The target was a bacterial HD domain protein, from a family named for a conserved histidine and aspartate pair. Its binding site lay mainly on helices near the N-terminus, where aromatic and aliphatic side chains sat alongside several arginines and lysines.

Target sequence: MIDLLRAFFIAARAHKGQRDKGGKPYIFHPLNVSLNVKGKDEKIVALLHDVIEDTSYTIDDLKFLTEDQREALLLLTHDKDKPYMTYIEAIKKNKIASRVKLADLDQNMKLKRLKTVTEKDLERLEKYKRAKDLLIEGLVKNE

The starting design was a helical minibinder of 64 residues that met this site with its first and third helices: MSEEERLLELARRELFRIWFAGGDEALTEEEVAAAVAASSDEDKRRFEMLMAYAGRLVRNVLNQ

In silico complex, binder last:
Amino acid sequence: MIDLLRAFFIAARAHKGQRDKGGKPYIFHPLNVSLNVKGKDEKIVALLHDVIEDTSYTIDDLKFLTEDQREALLLLTHDKDKPYMTYIEAIKKNKIASRVKLADLDQNMKLKRLKTVTEKDLERLEKYKRAKDLLIEGLVKNE
Amino acid sequence: MSEEERLLELARRELFRIWFAGGDEALTEEEVAAAVAASSDEDKRRFEMLMAYAGRLVRNVLNQ
């Protein structure tokens, strides 16, 4: 329980001043992702999933995480030198990371239903749909 | 005080400092009040949305 609140406070501090494409505070994205996953591990990882990627925080700032939470968070941190689908294939191998990334993709796809849709928006949506299909396949296969 | 109320009070105190006072800075009450006064009405309303999310997280954990 205290680790969930700690993750929430860290995410709020780390994302302070960051804004999404609509100009809204970025912190509400990881909060929404966390509310759309069920497990405690998934909620903690969801709150923190962009912290290493998008802020000055490092994995060493997050020592309270369990090994399972740490592994999932590191998988969710995209190495920009690697192709996006390589990143998704690594996530597919981890149940916590897969569940968080699926919720993340669902949020991103909702935010892309804009009144005006560009070719870049359509490409991003198609990439997201493919990623989602791969992650669903991975979770079903391991059942 | 219930455990829910205690956890929400802790969260409010911590989030208030993060949201209005720059997080880790050791500000006086006057400096915090000035930061709040300088904040837009939208930022104040979004702080209350942040507290609503904190409440949902606390209830989820306590109802397990």

Nothing was measured at the bench; every structure and outcome here came from computational prediction. Each step made one or two swaps in the reference, meaning the best design up to that point, and was compared with it.

In the first step, E14P rendered the binder far less sticky toward the target, as predicted. Binder Glu14, in the first helix, had rested against target Phe9, and with proline there the model could not place the binder reliably. Proline lacks the backbone hydrogen that a helix needs, so the damage probably went beyond one contact.

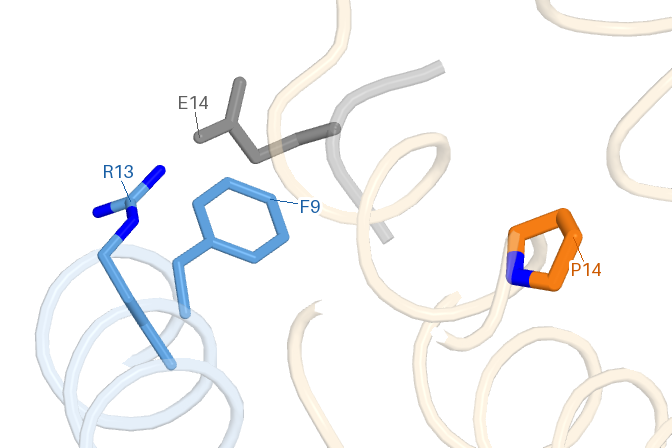
E14P overlaid on the earlier pose, with the old side chain in gray, the new one in orange, and target Phe9 and Arg13 in blue. These views use one predicted model apiece and draw its polar contacts as dashes; a bond that most other predictions lack is treated as absent in the text.

The E14M variant was compared with the same reference, and its predicted binding was judged worse. Methionine suits a helix and could in principle lie against target Phe9, yet no dependable complex emerged. This hinted that position 14 preferred a polar side chain.

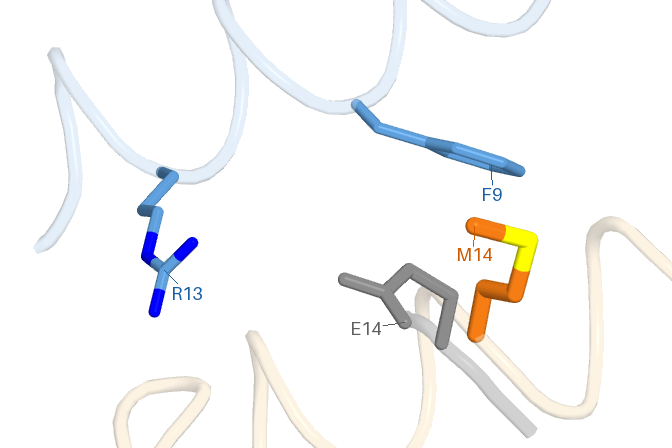
E14M beside target Phe9 and Arg13.

Against the reference, the L7R and L50N double swap lost heavily on predicted affinity. Binder Leu7 had touched target Met1 and Leu5, while Leu50, in the third helix, had sat among target Phe8, Ile27 and Phe28. Putting polar groups at both oily contacts left the binding arrangement uncertain, and either swap could have been responsible.

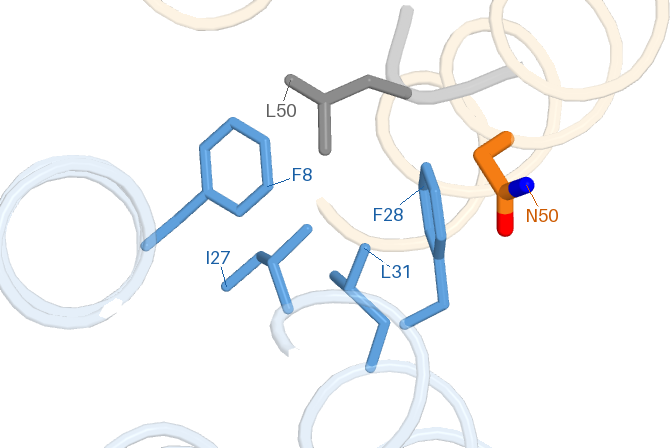
L50N among target Phe8, Ile27, Phe28 and Leu31.

When L15G was introduced, the computed verdict for binding was a large improvement, and the variant became the reference. Binder Leu15, in the first helix, had pressed on target Phe8 and Phe9, whereas glycine only grazed Phe9. The binder shifted: its Leu10 gained target Ile2 and Leu5, its Ala11 moved from Phe9 to Leu5, its Leu7 left Leu5, and its Glu14 left Phe9. Glycine usually destabilizes a helix, so the likely benefit was space. A side chain can make plausible contacts and still hold the rest of the interface away from a better fit.

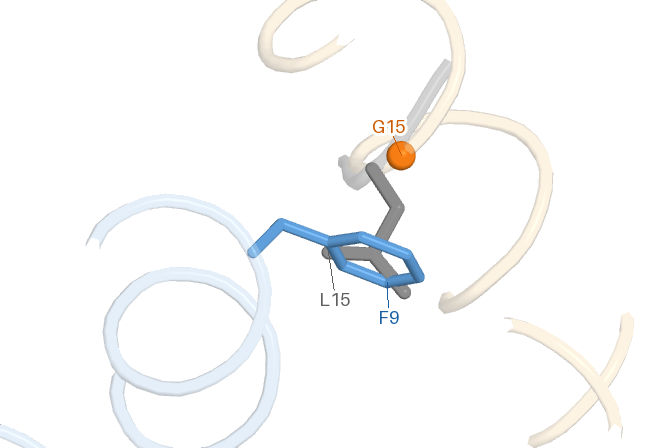
L15G next to target Phe9, with the old binder overlaid on the new pose.

The E14R variant, built from this new reference, was predicted to be much the weaker binder. In the shifted pose, binder Glu14 lay against target Ile2 and formed a salt bridge with target Arg6. Arginine would turn that attraction into repulsion, which may explain why the model found no convincing placement.

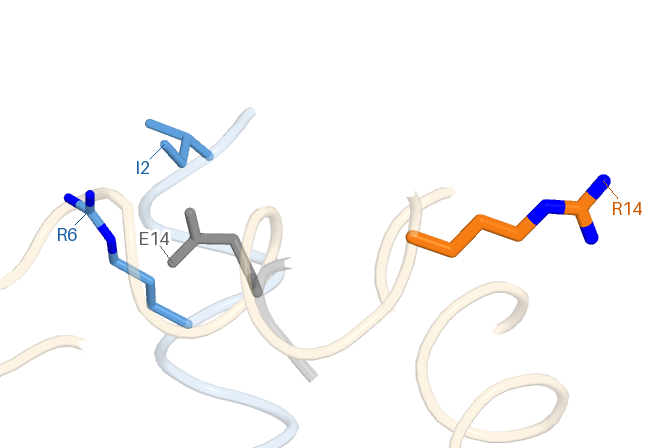
E14R overlaid on the earlier pose, near target Ile2 and Arg6.

The story with N60F was that it was expected to bind worse. Binder Asn60, near the end of the third helix, had touched target Leu35 and hydrogen-bonded to Lys43. Phenylalanine lay against target Leu4, Lys40 and Lys43 but could not make that bond. Elsewhere, binder Arg46 and Arg56 gained contacts while Leu7, Leu10 and Val61 lost some. The new packing apparently did not repay what was given up.

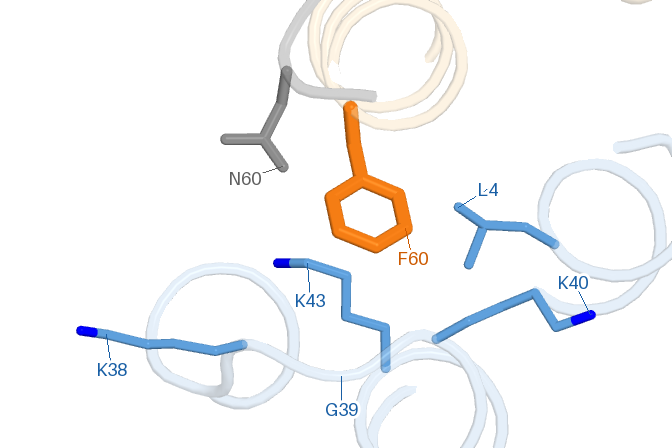
N60F near target Leu4, Lys40 and Lys43, with the old binder overlaid on the new pose.

N60R made the binder less sticky toward the target in the model. The arginine kept the contact with target Leu35 and hydrogen-bonded to its backbone, but it brought a positive charge close to target Lys43. Exchanging a partner for that lysine for a repelling neighbor probably outweighed the new bond.

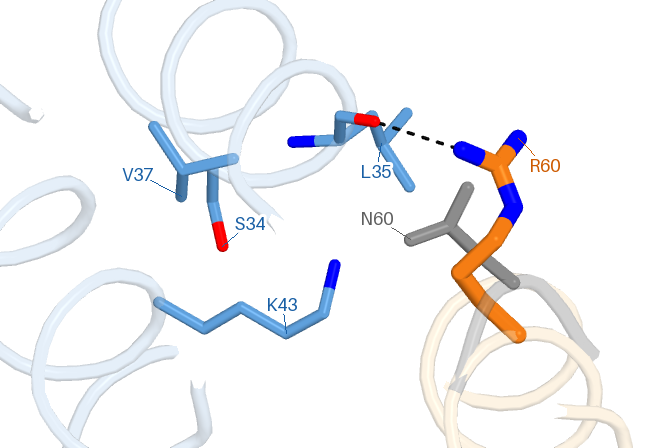
N60R with target Ser34, Leu35, Val37 and Lys43.

A variant carrying I18E and W19E was set against the reference, and its computed binding was judged far worse. In the first helix, binder Ile18 had covered target Arg6, Phe9 and Ile10, and Trp19 had covered target Ala12, Arg13 and Lys16. Both also made backbone hydrogen bonds with Arg13. Glutamates might look suitable near so many positive charges, but the variant had no trustworthy pose. Arginine and lysine also offer long hydrocarbon stems, and the pair of swaps probably sacrificed packing on these and on their nonpolar neighbors.

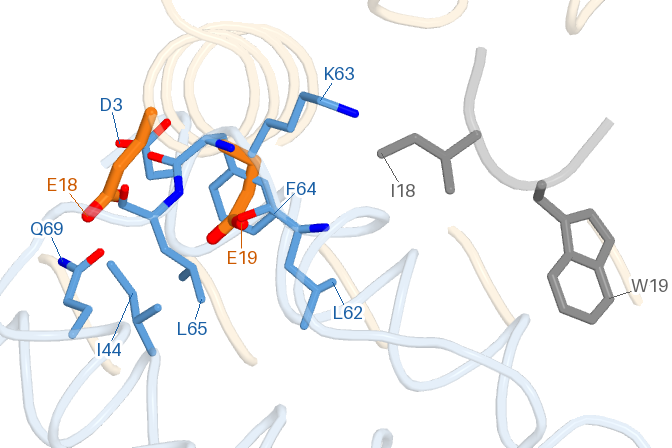
I18E and W19E overlaid on the earlier pose, with target residues including Asp3, Ile44, Lys63 and Phe64.

Against the reference, G15A roughly tied on predicted affinity, and glycine was kept. The added methyl group rested on target Phe9. Binder Met51 gained Phe9 and Val58 gained target Leu5, while binder Leu10 lost target Ile2 and Leu5 and Glu14 lost Ile2. These changes seemed to cancel, suggesting that position 15 had room for alanine but not comfortably for leucine.

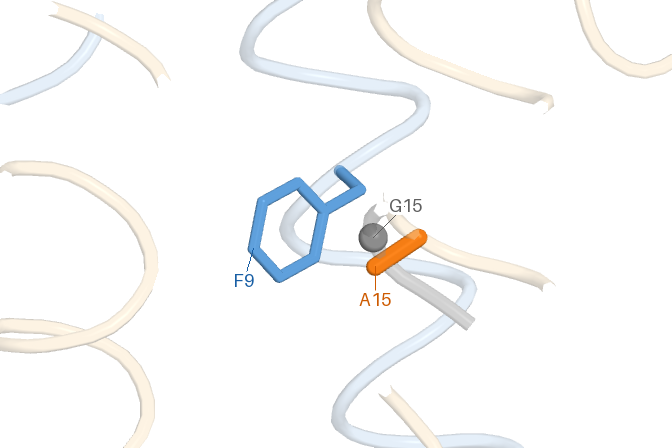
G15A beside target Phe9.

With N60L introduced, the modelled verdict for binding was impairment. Leucine is close to asparagine in size, but it only brushed target Leu35 and offered no hydrogen bond to Lys43. Binder Val61 also lost that lysine, and Leu10 lost target Leu5. This pointed to the amide as the useful part of Asn60.

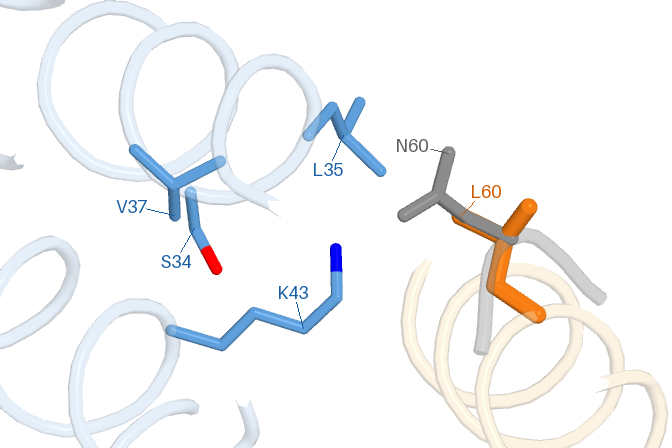
N60L with target Ser34, Leu35, Val37 and Lys43.

The L7S variant was built from the reference and was predicted to be neither clearly stronger nor weaker, so it was not carried forward. Serine touched target Met1 as binder Leu7 had, and binder Val58 picked up Met1 too. In this pose, position 7, early in the first helix, seemed to need little bulk.

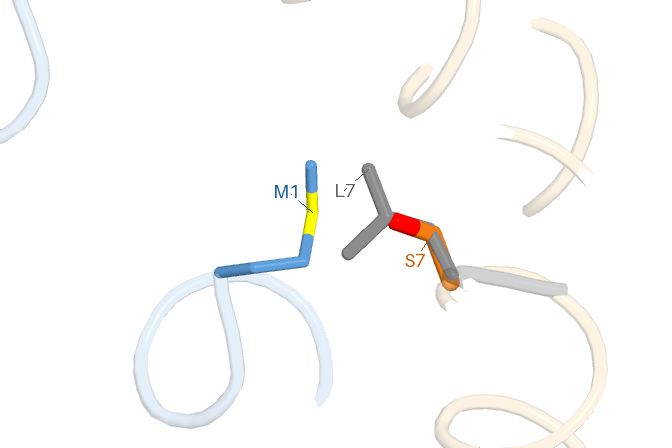
L7S beside target Met1.

For L57E, the upshot was far worse predicted binding. Binder Leu57, in the third helix, had nestled against target Leu4 and Phe8, while glutamate made only glancing contact with Leu35. Binder Met51 gained target Phe9, but Leu10 lost its packing and Asn60 its hydrogen bond. Burying an unpaired charge is costly, which probably made glutamate a poor match for this oily patch.

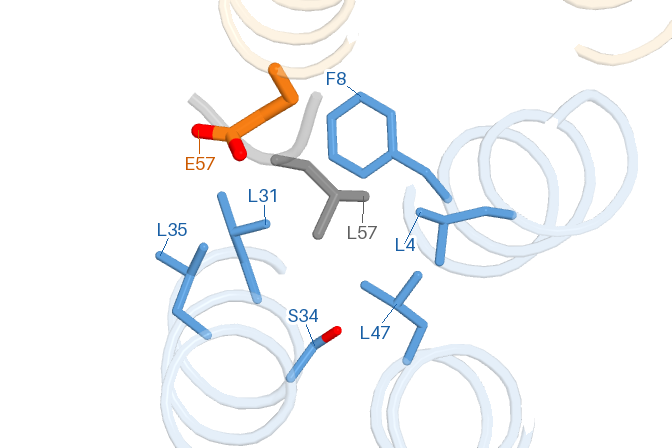
L57E among target Leu4, Phe8, Leu35 and their neighbors.

L57W left the binder far less sticky toward the target, according to the prediction. Tryptophan kept target Leu4 and Phe8, reached Leu35 and Leu47, and hydrogen-bonded to Ser34. However, although binder Met51 gained target Phe9, binder Leu50 lost Phe8 and Ala54 lost Phe9. The large ring may have propped the third helix away from these aromatics, so a richer set of contacts at one residue was a poor guide to the whole interface.

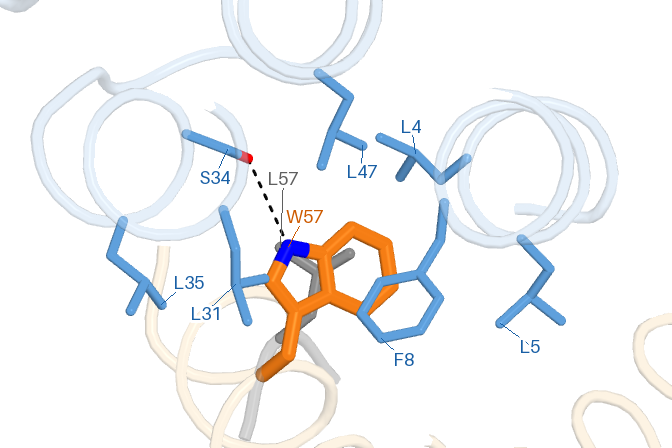
L57W among target Leu4, Phe8, Ser34, Leu35 and Leu47.

The E14Q and Y53L variant was weighed against the reference, and its predicted binding was judged better. Both swaps entered the new reference. Binder Gln14 gave up the salt bridge with target Arg6 and hydrogen-bonded to the backbone of Ile2. In the third helix, Leu53 touched target Phe8, Phe28 and Leu31 just as tyrosine had, with a smaller, wholly nonpolar side chain. Either change could have helped, but neither was tested alone.

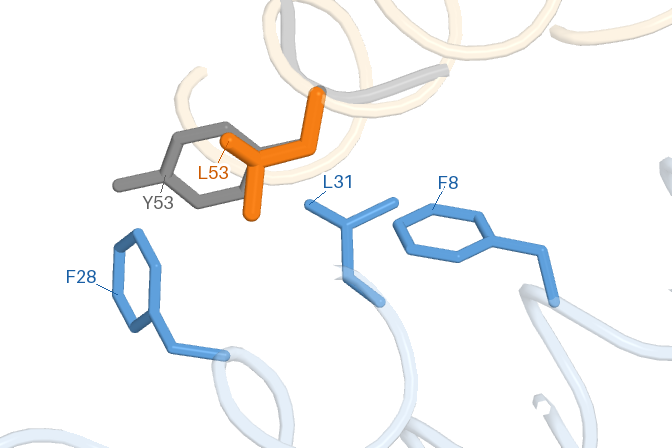
Y53L against target Phe8, Phe28 and Leu31.

Against that reference, I18K lost by a wide margin on computed affinity. Lysine still lay on target Arg6, Phe9 and Ile10, and binder Gln14 gained packing on Ile2. But the backbone hydrogen bond with target Arg13 was gone, and a positive charge now sat near Arg6, probably an unwelcome substitute for the nonpolar isoleucine.

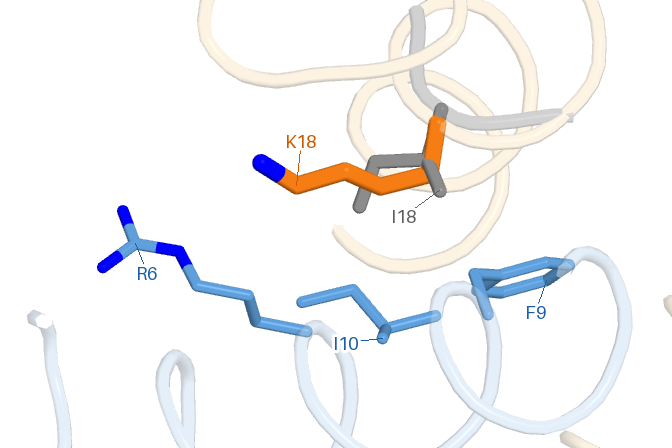
I18K with target Arg6, Phe9 and Ile10.

When R46K and L57A were introduced together, the predicted verdict was severe impairment. Binder Arg46, in the third helix, had been near target Arg19, and lysine retained that like charge. Alanine removed most of the side chain that had reached target Leu4 and Phe8. Lost packing was a plausible cause, but the complex was too uncertain to inspect and the swaps were not separated.

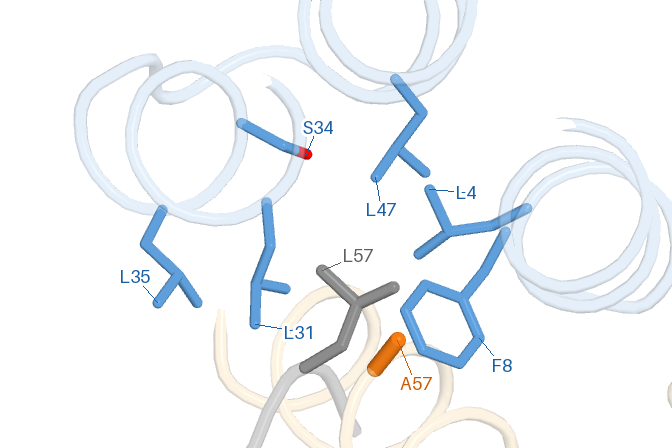
L57A overlaid on the earlier pose, near target Leu4, Phe8 and Leu35.

Built from the same reference, I18M was modelled as the weaker binder. Methionine touched target Phe9, Ile10 and Arg13, but lacked isoleucine's contact with Arg6 and its backbone hydrogen bond with Arg13. The penalty was milder than for lysine, suggesting that both nonpolar character and shape mattered here.

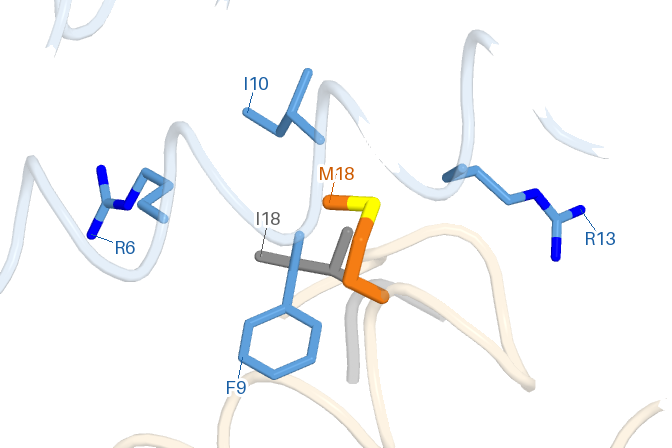
I18M with target Arg6, Phe9, Ile10 and Arg13.

As for F20W with N60V, the pair was expected to bind far worse. Binder Phe20, in the first helix, had only skimmed target Arg13, while Asn60 had engaged target Leu35 and Lys43. The model could not settle on a binding arrangement. Valine's inability to bond to Lys43 fitted the other swaps at position 60, though the larger ring at position 20 may also have contributed.

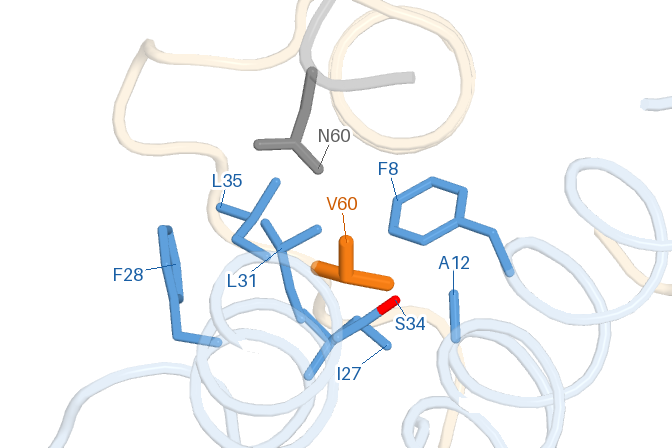
N60V overlaid on the earlier pose, with target residues including Phe8, Phe28, Leu31 and Leu35.

Together, L7Q and L57N rendered the binder far less sticky in the prediction. Binder Leu7 had touched target Met1 and Leu57 had touched target Leu4 and Phe8, but no reliable pose remained. Since position 7 had tolerated serine, the polar side chain at 57 was the likelier cause, although this step did not isolate it.

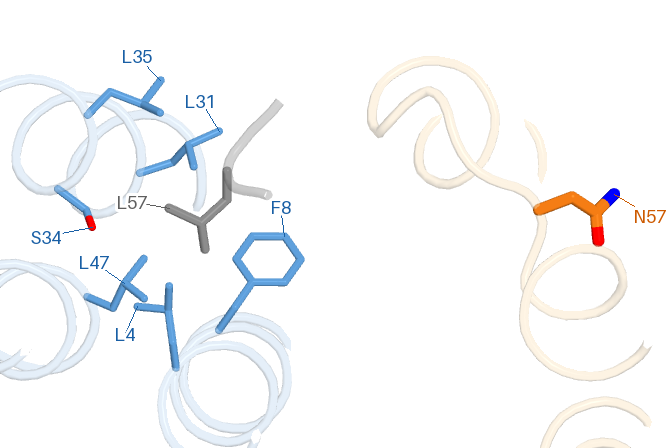
L57N overlaid on the earlier pose, near target Leu4, Phe8 and Leu35.

The best design overall carried L15G, E14Q and Y53L. It ranked far above the start, with a confidently predicted interface: MSEEERLLELARRQGFRIWFAGGDEALTEEEVAAAVAASSDEDKRRFEMLMALAGRLVRNVLNQ

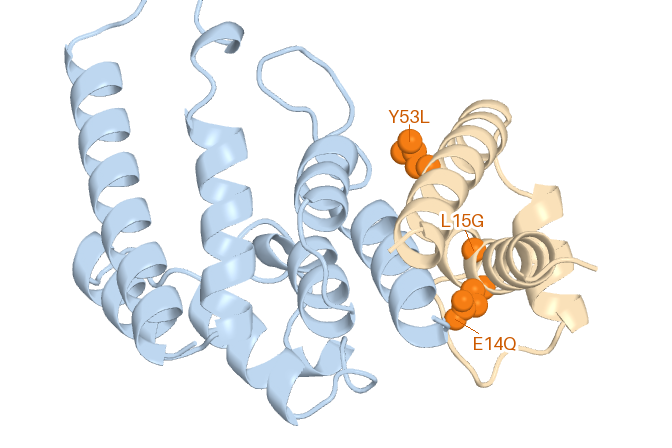
The final complex, with the target in pale blue, the binder in pale orange, and the side chains changed by E14Q, L15G and Y53L as orange spheres.

The predictions favored a binder that covered target Phe8, Phe9 and their oily neighbors with well-sized nonpolar side chains. On the binder's third helix, Leu50, Leu53, Ala54 and Leu57 surrounded Phe8, and leucine at 57 outranked both a charged and a bulkier replacement. On the first helix, the preference was for isoleucine at 18, beside the broad contact of Trp19, and for glycine or alanine at 15, apparently to leave room at the interface.

Around that core, the best design used neutral amides: binder Gln14 toward the backbone of target Ile2, favored in combination with Leu53, and binder Asn60 toward target Lys43. The predictions argued against proline within the first helix, positive charges facing target Arg6 or Lys43, polar groups in the oily center, and extra bulk that gained local contacts at the expense of the overall fit.